# Mutating a minibinder against a Planctomycetota nucleotidyl transferase domain

The target is a polymerase nucleotidyl transferase domain-containing protein from Planctomycetota.

Target sequence: MNPIITDKLDDLRALCEKHHVRMLYLVGSATREDFDPERSDLDFLVEFQPLPVGQRAGHFFALQADLEQLFGLPIDLGEPEGIRNRIVRERIEESKVPIYAAA

Starting binder, the first reference: MSKRELIKEIKRLVEENPEITKDALVPFVTNFRSPELKRRAPEIFRETGGDPEEFMDRLEELIEETDDIDKDTLEYIYEKMKEEIEEAQ

Computed backbone of the complex, before any changes:
């Protein structure tokens, strides 16, 4: 895993706890050897723990902003449910890297 | 349904069901193919203080200024909102 990610894992875990994340995955170019932080966004997929109706949206956008602040890079945050193309979904399932899981 | 009609219907569902639709809409707007919509949606959410009706008013202005590249995403959001509303009944 790229040192830009591994150097910040403790802070990343704290953000995931703050926002009630169940699973956070790294996806896209940051999972590959050709990742260039000067030319690429960081791409994540998030699954939240159960939250009261209306609260997930606030945590989603706040998490995105907190990750941007933590890494100093543009963040592309998504949810697995939002991936509608079957072929794209299969490719993501094969390559996604779990980087946080709630206990 | 046209992009303009889809936006009007989405806004109606939000107005009638602000808490139920808030969570269903917002994360899916980040799947827009337009880079500007993807970048601006989080900023608009913060600027409106998380008010779902104001968020949709601001998002509508931006969507109307883009081409139809994201119409299928709006169709998906609309169908998802209807599902969430039916499940809450």
């Amino acid at each position: 895993m790229n040192p830009i990610i591994t150097d910040k894992l403790d802070d990343l875990r704290a953000l995931c706890e703050k926002h009630h994340v169940r699973m956070l995955y790294l996806v896209g170019s940051a999972t590959r050897e050709d990742f260039d932080p000067e030319r690429s966004d960081l791409d994540f997929l998030v699954e939240f723990q159960p939250l009261p109706v209306g609260q997930r949206a606030g945590h989603f956008f706040a998490l995105q902003a907190d990750l941007e602040q933590l890494f100093g890079l543009p963040i592309d945050l998504g949810e697995p449910e939002g991936i509608r193309n079957r072929i794209v979904r299969e490719r993501i399932e094969e390559s996604k890297v779990p980087i946080y899981a709630a206990a | 349904m046209s992009k303009r009609e889809l936006i009007k219907e989405i806004k109606r569902l939000v107005e009638e069901n602000p808490e139920i639709t808030k969570d269903a809409l917002v994360p899916f707007v980040t799947n827009f193919r337009s880079p500007e919509l993807k970048r601006r949606a989080p900023e608009i959410f913060r600027e409106t203080g998380g008010d779902p009706e104001e968020f949709m008013d601001r998002l509508e202005e931006l969507i109307e200024e883009t081409d139809d590249i994201d119409k299928d995403t709006l169709e998906y959001i609309y169908e998802k909102m209807k599902e969430e509303i039916e499940e809450a009944q």

Nothing here is measured: all structures and binding effects are computed predictions.

1. Q: Binder Val26 packs against target Ala57, binder Lys38 forms a salt bridge with target Asp76, and binder Thr73 grazes target Arg84. Could mutating valine 26 to tryptophan, lysine 38 to histidine and threonine 73 to tyrosine weaken predicted binding? A: Yes, it likely weakens it greatly. No reliable pose emerges. Bulky rings may crowd the interface, and histidine is a poor substitute for lysine's charge.

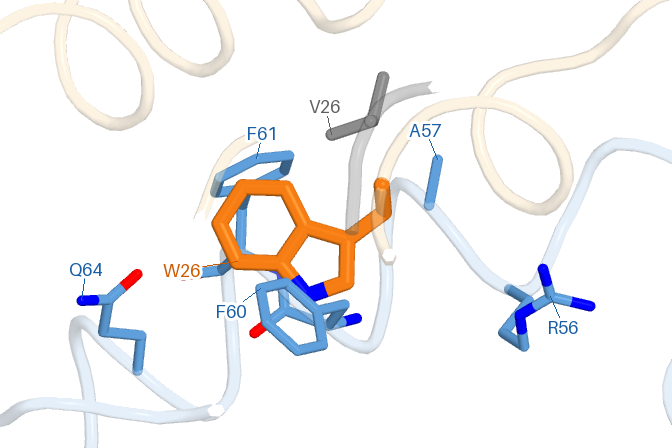
Valine 26 to tryptophan, overlaid on the earlier pose near target Arg56, Ala57, Phe60 and Phe61, with the old side chain gray, the new orange and target residues blue. In every panel, a dashed line is a polar contact in that particular model; only those that persist from model to model count as bonds in the text.

2. Q: Binder Thr73 only brushes target Arg84. What does threonine 73 to serine do on its own? A: It greatly enhances predicted binding and becomes the reference. Ser73 still only brushes Arg84, but binder Arg39 and Ala41 now pack against target Pro74 and Phe61, respectively. Binder Lys38 gains a backbone hydrogen bond with target Gln64, while binder Asn31 loses its bond to target Gly82. Removing a methyl group may let the helices settle differently.

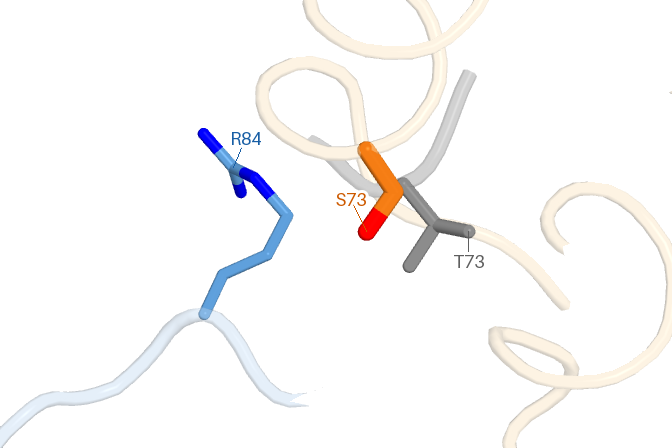
Threonine 73 to serine, beside target Arg84.

3. Q: Binder Ser73 lies just within reach of target Arg84. True or false: the serine 73 to asparagine variant and the reference should bind about equally? A: False; the variant is predicted to bind far worse. Asn73 also grazes Arg84, and binder Asn31 regains its bond, but the new Lys38 and Arg39 contacts vanish, as does binder Val26's packing on target Phe61. Position 73 seems to favor a very small side chain.

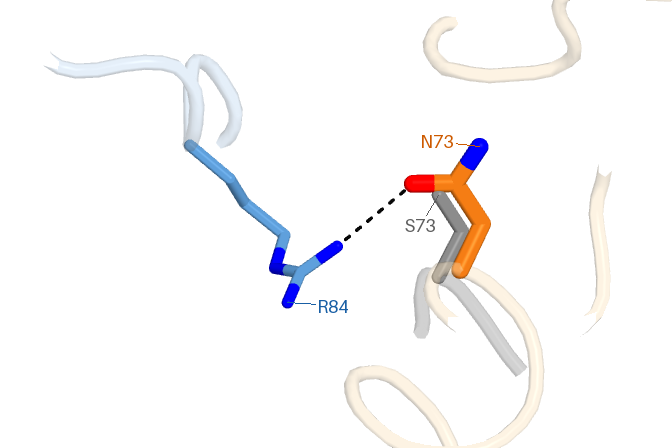
Serine 73 to asparagine, beside target Arg84.

4. Q: Binder Asp23 hydrogen-bonds to the backbone of target Gly54, Arg56 and Ala57 and forms a salt bridge with Arg56. Binder Pro42 rests on target Phe61 and Gln64, and binder Ser73 grazes target Arg84. Would aspartate 23 to asparagine, proline 42 to alanine and serine 73 to aspartate give a better binder? A: No, a much worse one is predicted, with no dependable pose. Asparagine lacks the charge that suits Arg56 and the nearby backbone amides, though the other mutations may contribute.

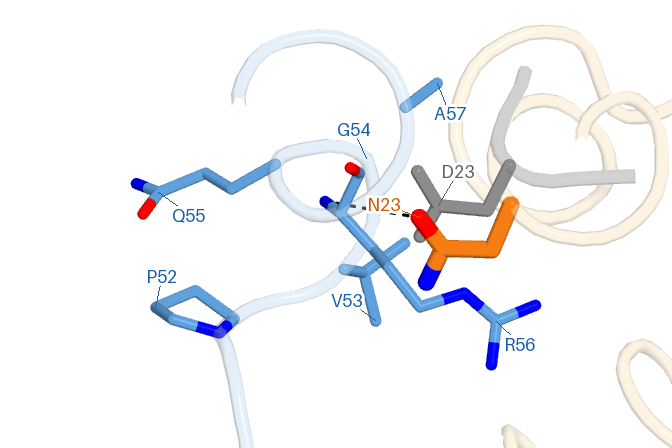
Aspartate 23 to asparagine, beside target Pro52 through Ala57.

5. Q: Binder Phe55 packs against target Phe61. Could phenylalanine 55 to isoleucine weaken the modelled interaction? A: Yes, it likely weakens it severely. Ile55 keeps no steady target contact, binder Val26 loses target Phe61, and binder Thr30 trades target Phe60 for Gly78, Glu79 and Ile83. The aromatic ring probably supplies reach that isoleucine lacks.

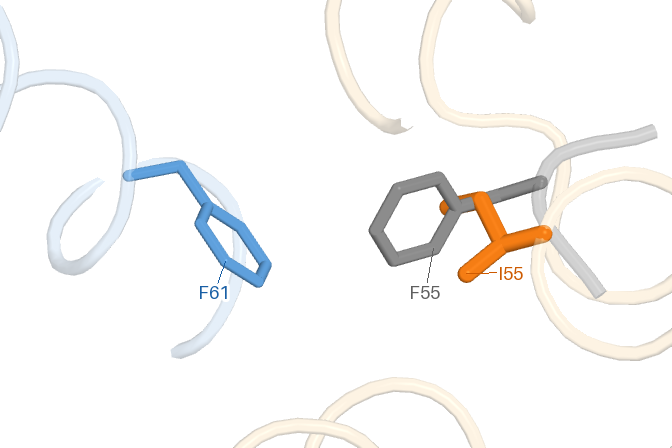
Phenylalanine 55 to isoleucine, beside target Phe61.

6. Q: Binder Ile7 has no steady target contact, binder Lys38 bonds with target Asp76 and Gln64, and binder Tyr76 packs on target Arg84. What do isoleucine 7 to leucine, lysine 38 to arginine and tyrosine 76 to phenylalanine do? A: They enhance predicted binding, and all enter the reference. Leu7 stays off the interface, Arg38 keeps the salt bridge without the Gln64 bond, and Phe76 packs on target Gly82 and Arg84. Binder Asp70 now pairs with target Arg84, binder Arg39 reaches target Ile75, and binder Asn31 bonds to target Gly82 again. Dropping the hydroxyl may allow a closer fit, but no mutation can be credited alone.

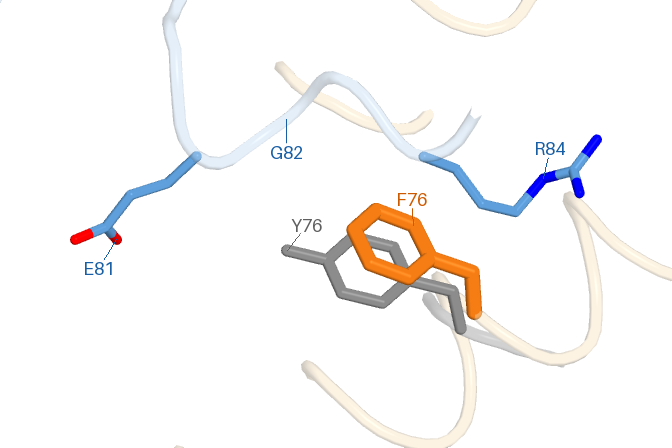
Tyrosine 76 to phenylalanine, beside target Glu81, Gly82 and Arg84.

7. Q: Binder Val29 and Pro42 touch target Phe61, Pro42 also meets target Gln64, and binder Glu87 has no steady contact. True or false: mutating valine 29, proline 42 and glutamate 87 to alanine leaves predicted binding about equal? A: False; the variant is expected to bind far worse. Ala29 and Ala42 still touch Phe61, but the Gln64 contact goes, and binder Ala41 and Phe55 lose Phe61. Smaller side chains probably loosen the pocket around that ring.

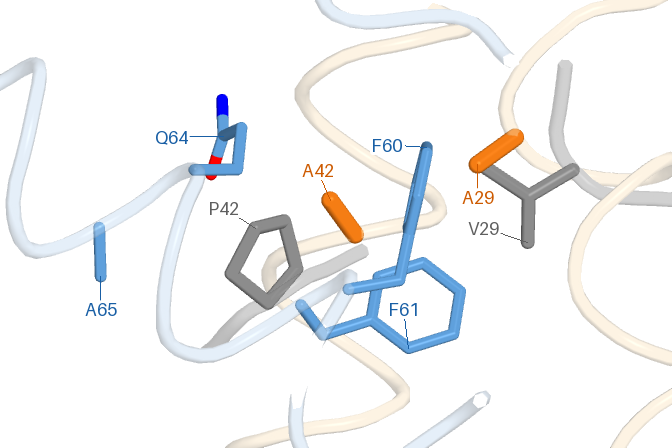
Proline 42 to alanine and valine 29 to alanine, near target Phe60, Phe61, Gln64 and Ala65.

8. Q: Binder Ile20 grazes target Val53, binder Thr30 packs on target Phe60, and binder Ser73 now hydrogen-bonds to target Arg84. Would isoleucine 20 to proline, threonine 30 to valine and serine 73 to aspartate improve the binder? A: No, a worse binder is predicted. Yet Pro20 packs on Val53, Val30 adds target Gly78 and Gly82, and Asp73 forms a salt bridge with Arg84, while binder Asp70 loses its own. These contacts do not readily explain the decline; proline may strain its helix.

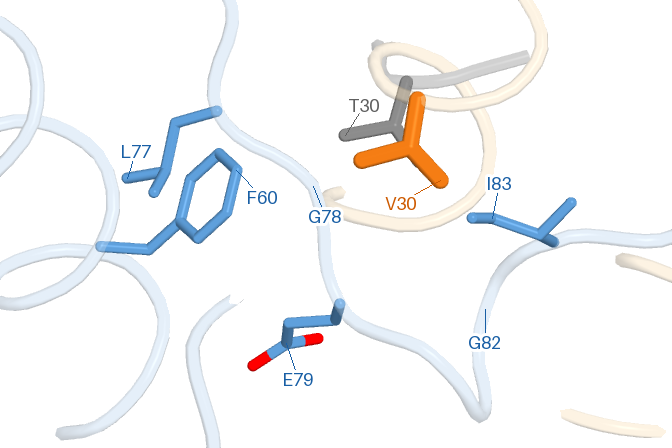
Threonine 30 to valine, near target Phe60, Gly78, Glu79, Gly82 and Ile83.

9. Q: Binder Asp23 grips target Gly54, Arg56 and Ala57, while binder Ala41 and Pro42 lie against target Phe61. Could aspartate 23 to glutamate, alanine 41 to isoleucine and proline 42 to leucine weaken predicted binding? A: Yes, it likely falls sharply. The binder finds no convincing placement. Glutamate keeps the charge but may overshoot the backbone amides, and the larger hydrophobic residues may crowd Phe61.

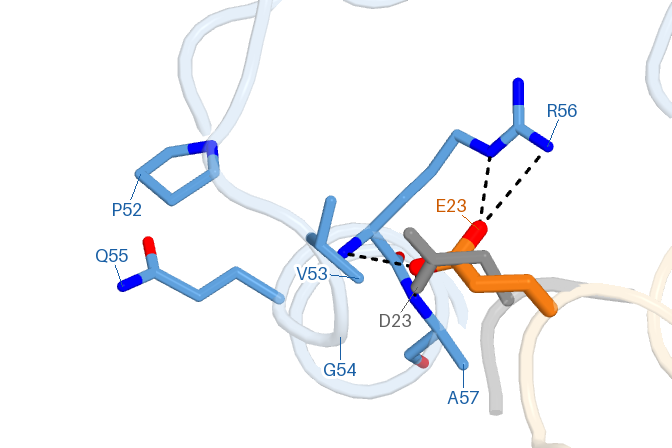
Aspartate 23 to glutamate, beside target Pro52 through Ala57.

10. Q: Binder Pro27 skims target Arg56, Glu79 and Gly82, binder Phe45 covers target Ala57, Gly58 and Phe61, and binder Asp70 pairs with target Arg84. What do proline 27 to leucine, phenylalanine 45 to leucine and aspartate 70 to glutamine do? A: They badly impair predicted binding, leaving the pose uncertain. Leucine may cover the flat alanine-glycine patch less well than a ring, and glutamine cannot form a salt bridge.

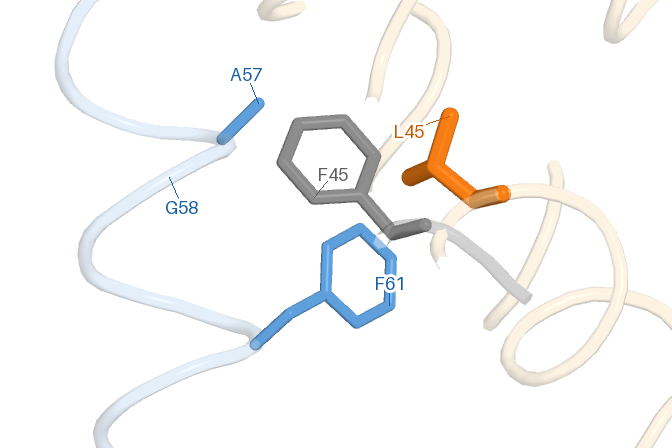
Phenylalanine 45 to leucine, beside target Ala57, Gly58 and Phe61.

11. Q: Binder Glu19 brushes target Val53 and Gly54, and binder Asp23 and Phe45 both contact target Ala57 and its neighbors. True or false: glutamate 19 to lysine, aspartate 23 to glutamate and phenylalanine 45 to leucine leave predicted binding about equal? A: False; the variant is expected to bind much worse. No trustworthy pose appears. The mutations at 23 and 45 preserve chemical class, so shape may matter too, though neither is tested alone.

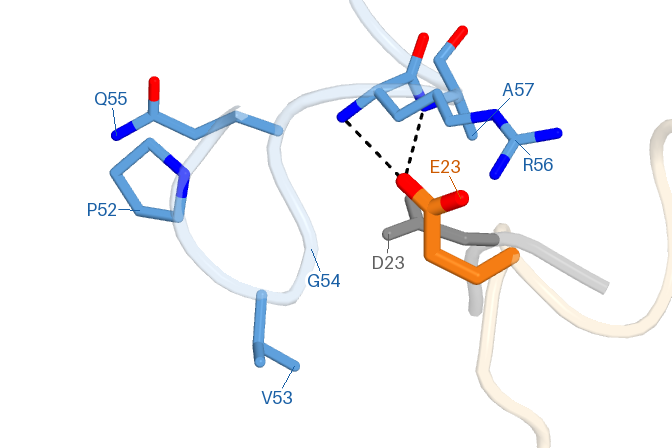
Aspartate 23 to glutamate, near target Gly54, Arg56 and Ala57.

12. Q: Binder Asn31 hydrogen-bonds to the backbone of target Gly82, and binder Ala41 and Phe45 touch target Phe61. Would asparagine 31 to lysine, alanine 41 to leucine and phenylalanine 45 to leucine give a better binder? A: No, a far worse one is predicted, without a settled pose. Adding bulk at 41 while removing the ring at 45 plausibly distorts the Phe61 pocket.

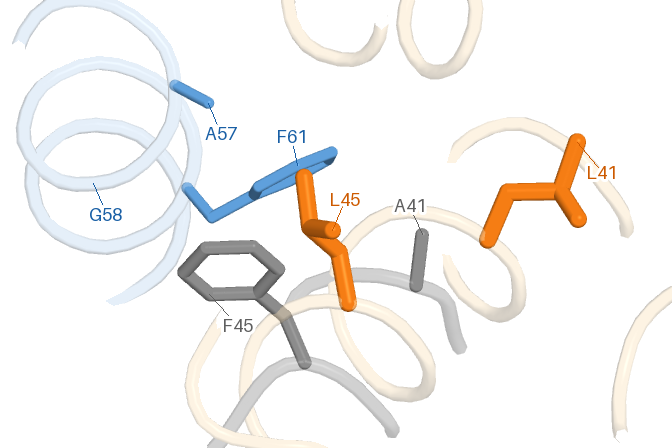
Phenylalanine 45 to leucine and alanine 41 to leucine, overlaid on the earlier pose near target Ala57, Gly58 and Phe61.

13. Q: Binder Pro35 makes only glancing contact with target Asp41. Could proline 35 to glycine weaken the modelled interaction? A: Yes, it likely weakens it greatly. Gly35 has no steady target contact, but so small a loss hardly explains the result. Flexible glycine may destabilize the helix carrying binder Arg38 and Arg39.

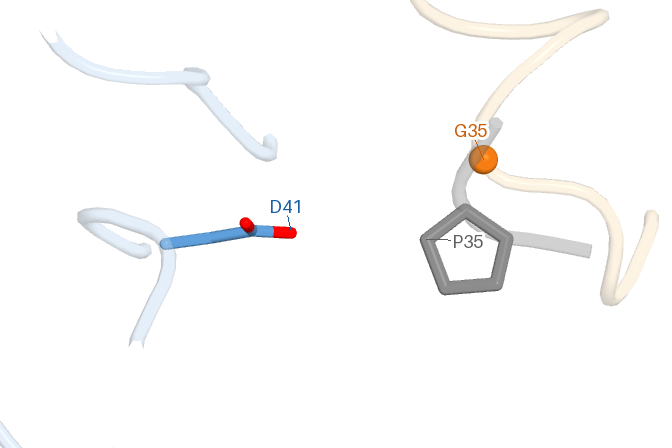
Proline 35 to glycine, beside target Asp41.

14. Q: Binder Val26 nestles among target Ala57, Phe60, Phe61 and Glu79, binder Arg38 pairs with target Asp76, and binder Ser73 bonds to target Arg84. What do valine 26 to asparagine, arginine 38 to tyrosine and serine 73 to glutamate do? A: They severely impair predicted binding, and no credible pose remains. Likely costs are a polar amide in a largely hydrophobic site, a lost salt bridge and extra bulk at 73.

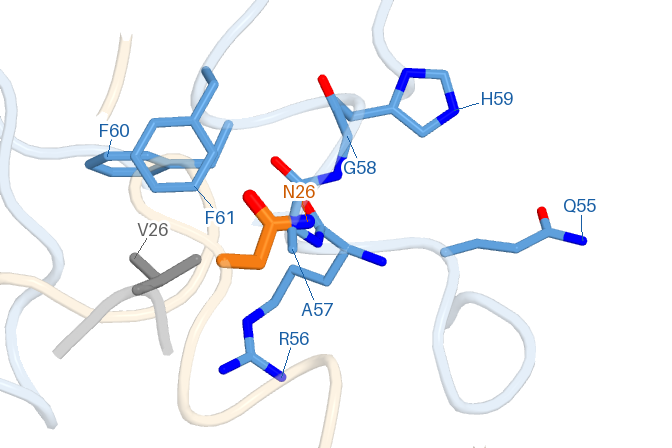
Valine 26 to asparagine, overlaid on the earlier pose near target Gln55 through Phe61.

15. Q: Binder Arg38 pairs with target Asp76, binder Arg39 pairs with target Asp41 and packs on Pro74 and Ile75, and binder Asp72 leans on target Arg84. True or false: arginine 38 to isoleucine, arginine 39 to proline and aspartate 72 to glutamate leave predicted binding about equal? A: False; the variant is expected to bind far worse. Ile38 and Pro39 lose steady contact, and Glu72 only grazes Arg84. The pose shifts, pulling binder Val26 and Val29 off target Phe61. The arginines probably hold this edge in place.

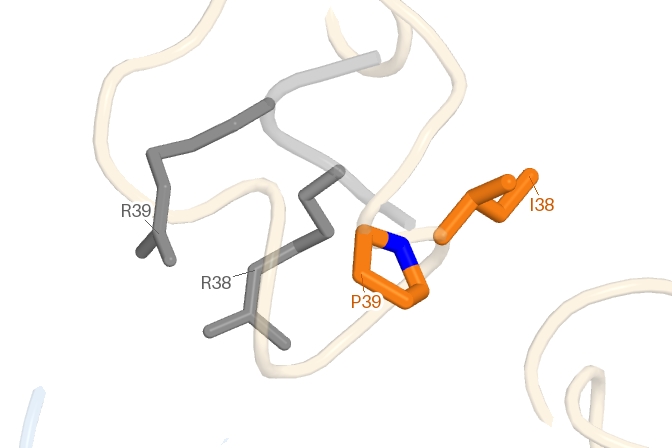
Arginine 39 to proline and arginine 38 to isoleucine, with the old binder overlaid on the new pose and no target residue near enough to draw.

16. Q: Binder Leu37, Ile63 and Glu86 have no steady target contacts. Would leucine 37 to methionine, isoleucine 63 to valine and glutamate 86 to alanine give a better binder? A: Yes, a better one is predicted, and it becomes the reference. The new residues also stay off the target, so contacts do not explain the gain. The binder's own packing or helix stability may improve.

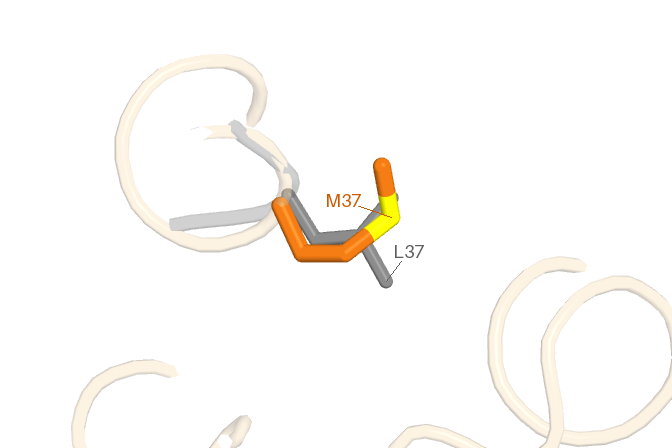
Leucine 37 to methionine, with no target residue near enough to draw.

Design 16 is the best overall, with a confidently modelled interface and far better predicted binding than the start. It carries the mutations from designs 2, 6 and 16.

Final binder: MSKRELLKEIKRLVEENPEITKDALVPFVTNFRSPEMRRRAPEIFRETGGDPEEFMDRLEELVEETDDIDKDSLEFIYEKMKEEIAEAQ

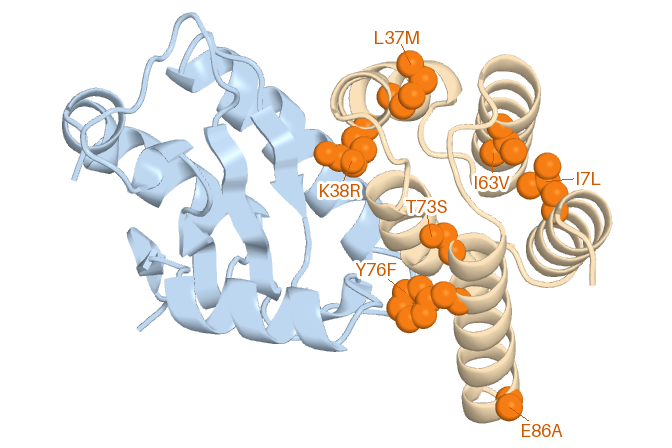
The final complex, with the target pale blue, the binder pale orange and side chains that differ from the start as orange spheres.

The predictions favor a close hydrophobic fit around target Ala57, Gly58, Phe60 and Phe61. The binder supplies it with aromatic rings at 45 and 55 and compact side chains at Val26, Val29, Thr30, Ala41 and Pro42. Around this core, they favor a short acid at binder position 23 for target Arg56 and the adjacent backbone, and arginines at 38 and 39 for target Asp76 and Asp41. Target Gly82 and Arg84 are met by binder Asn31, Asp70, Phe76 and a small serine at 73.

The predictions argue most directly against threonine or asparagine at binder position 73, isoleucine at 55 and glycine at 35, each compared in isolation. Combined mutations also caution against resizing the residues around target Phe61, altering binder Asp23 or removing the positive charges at 38 and 39.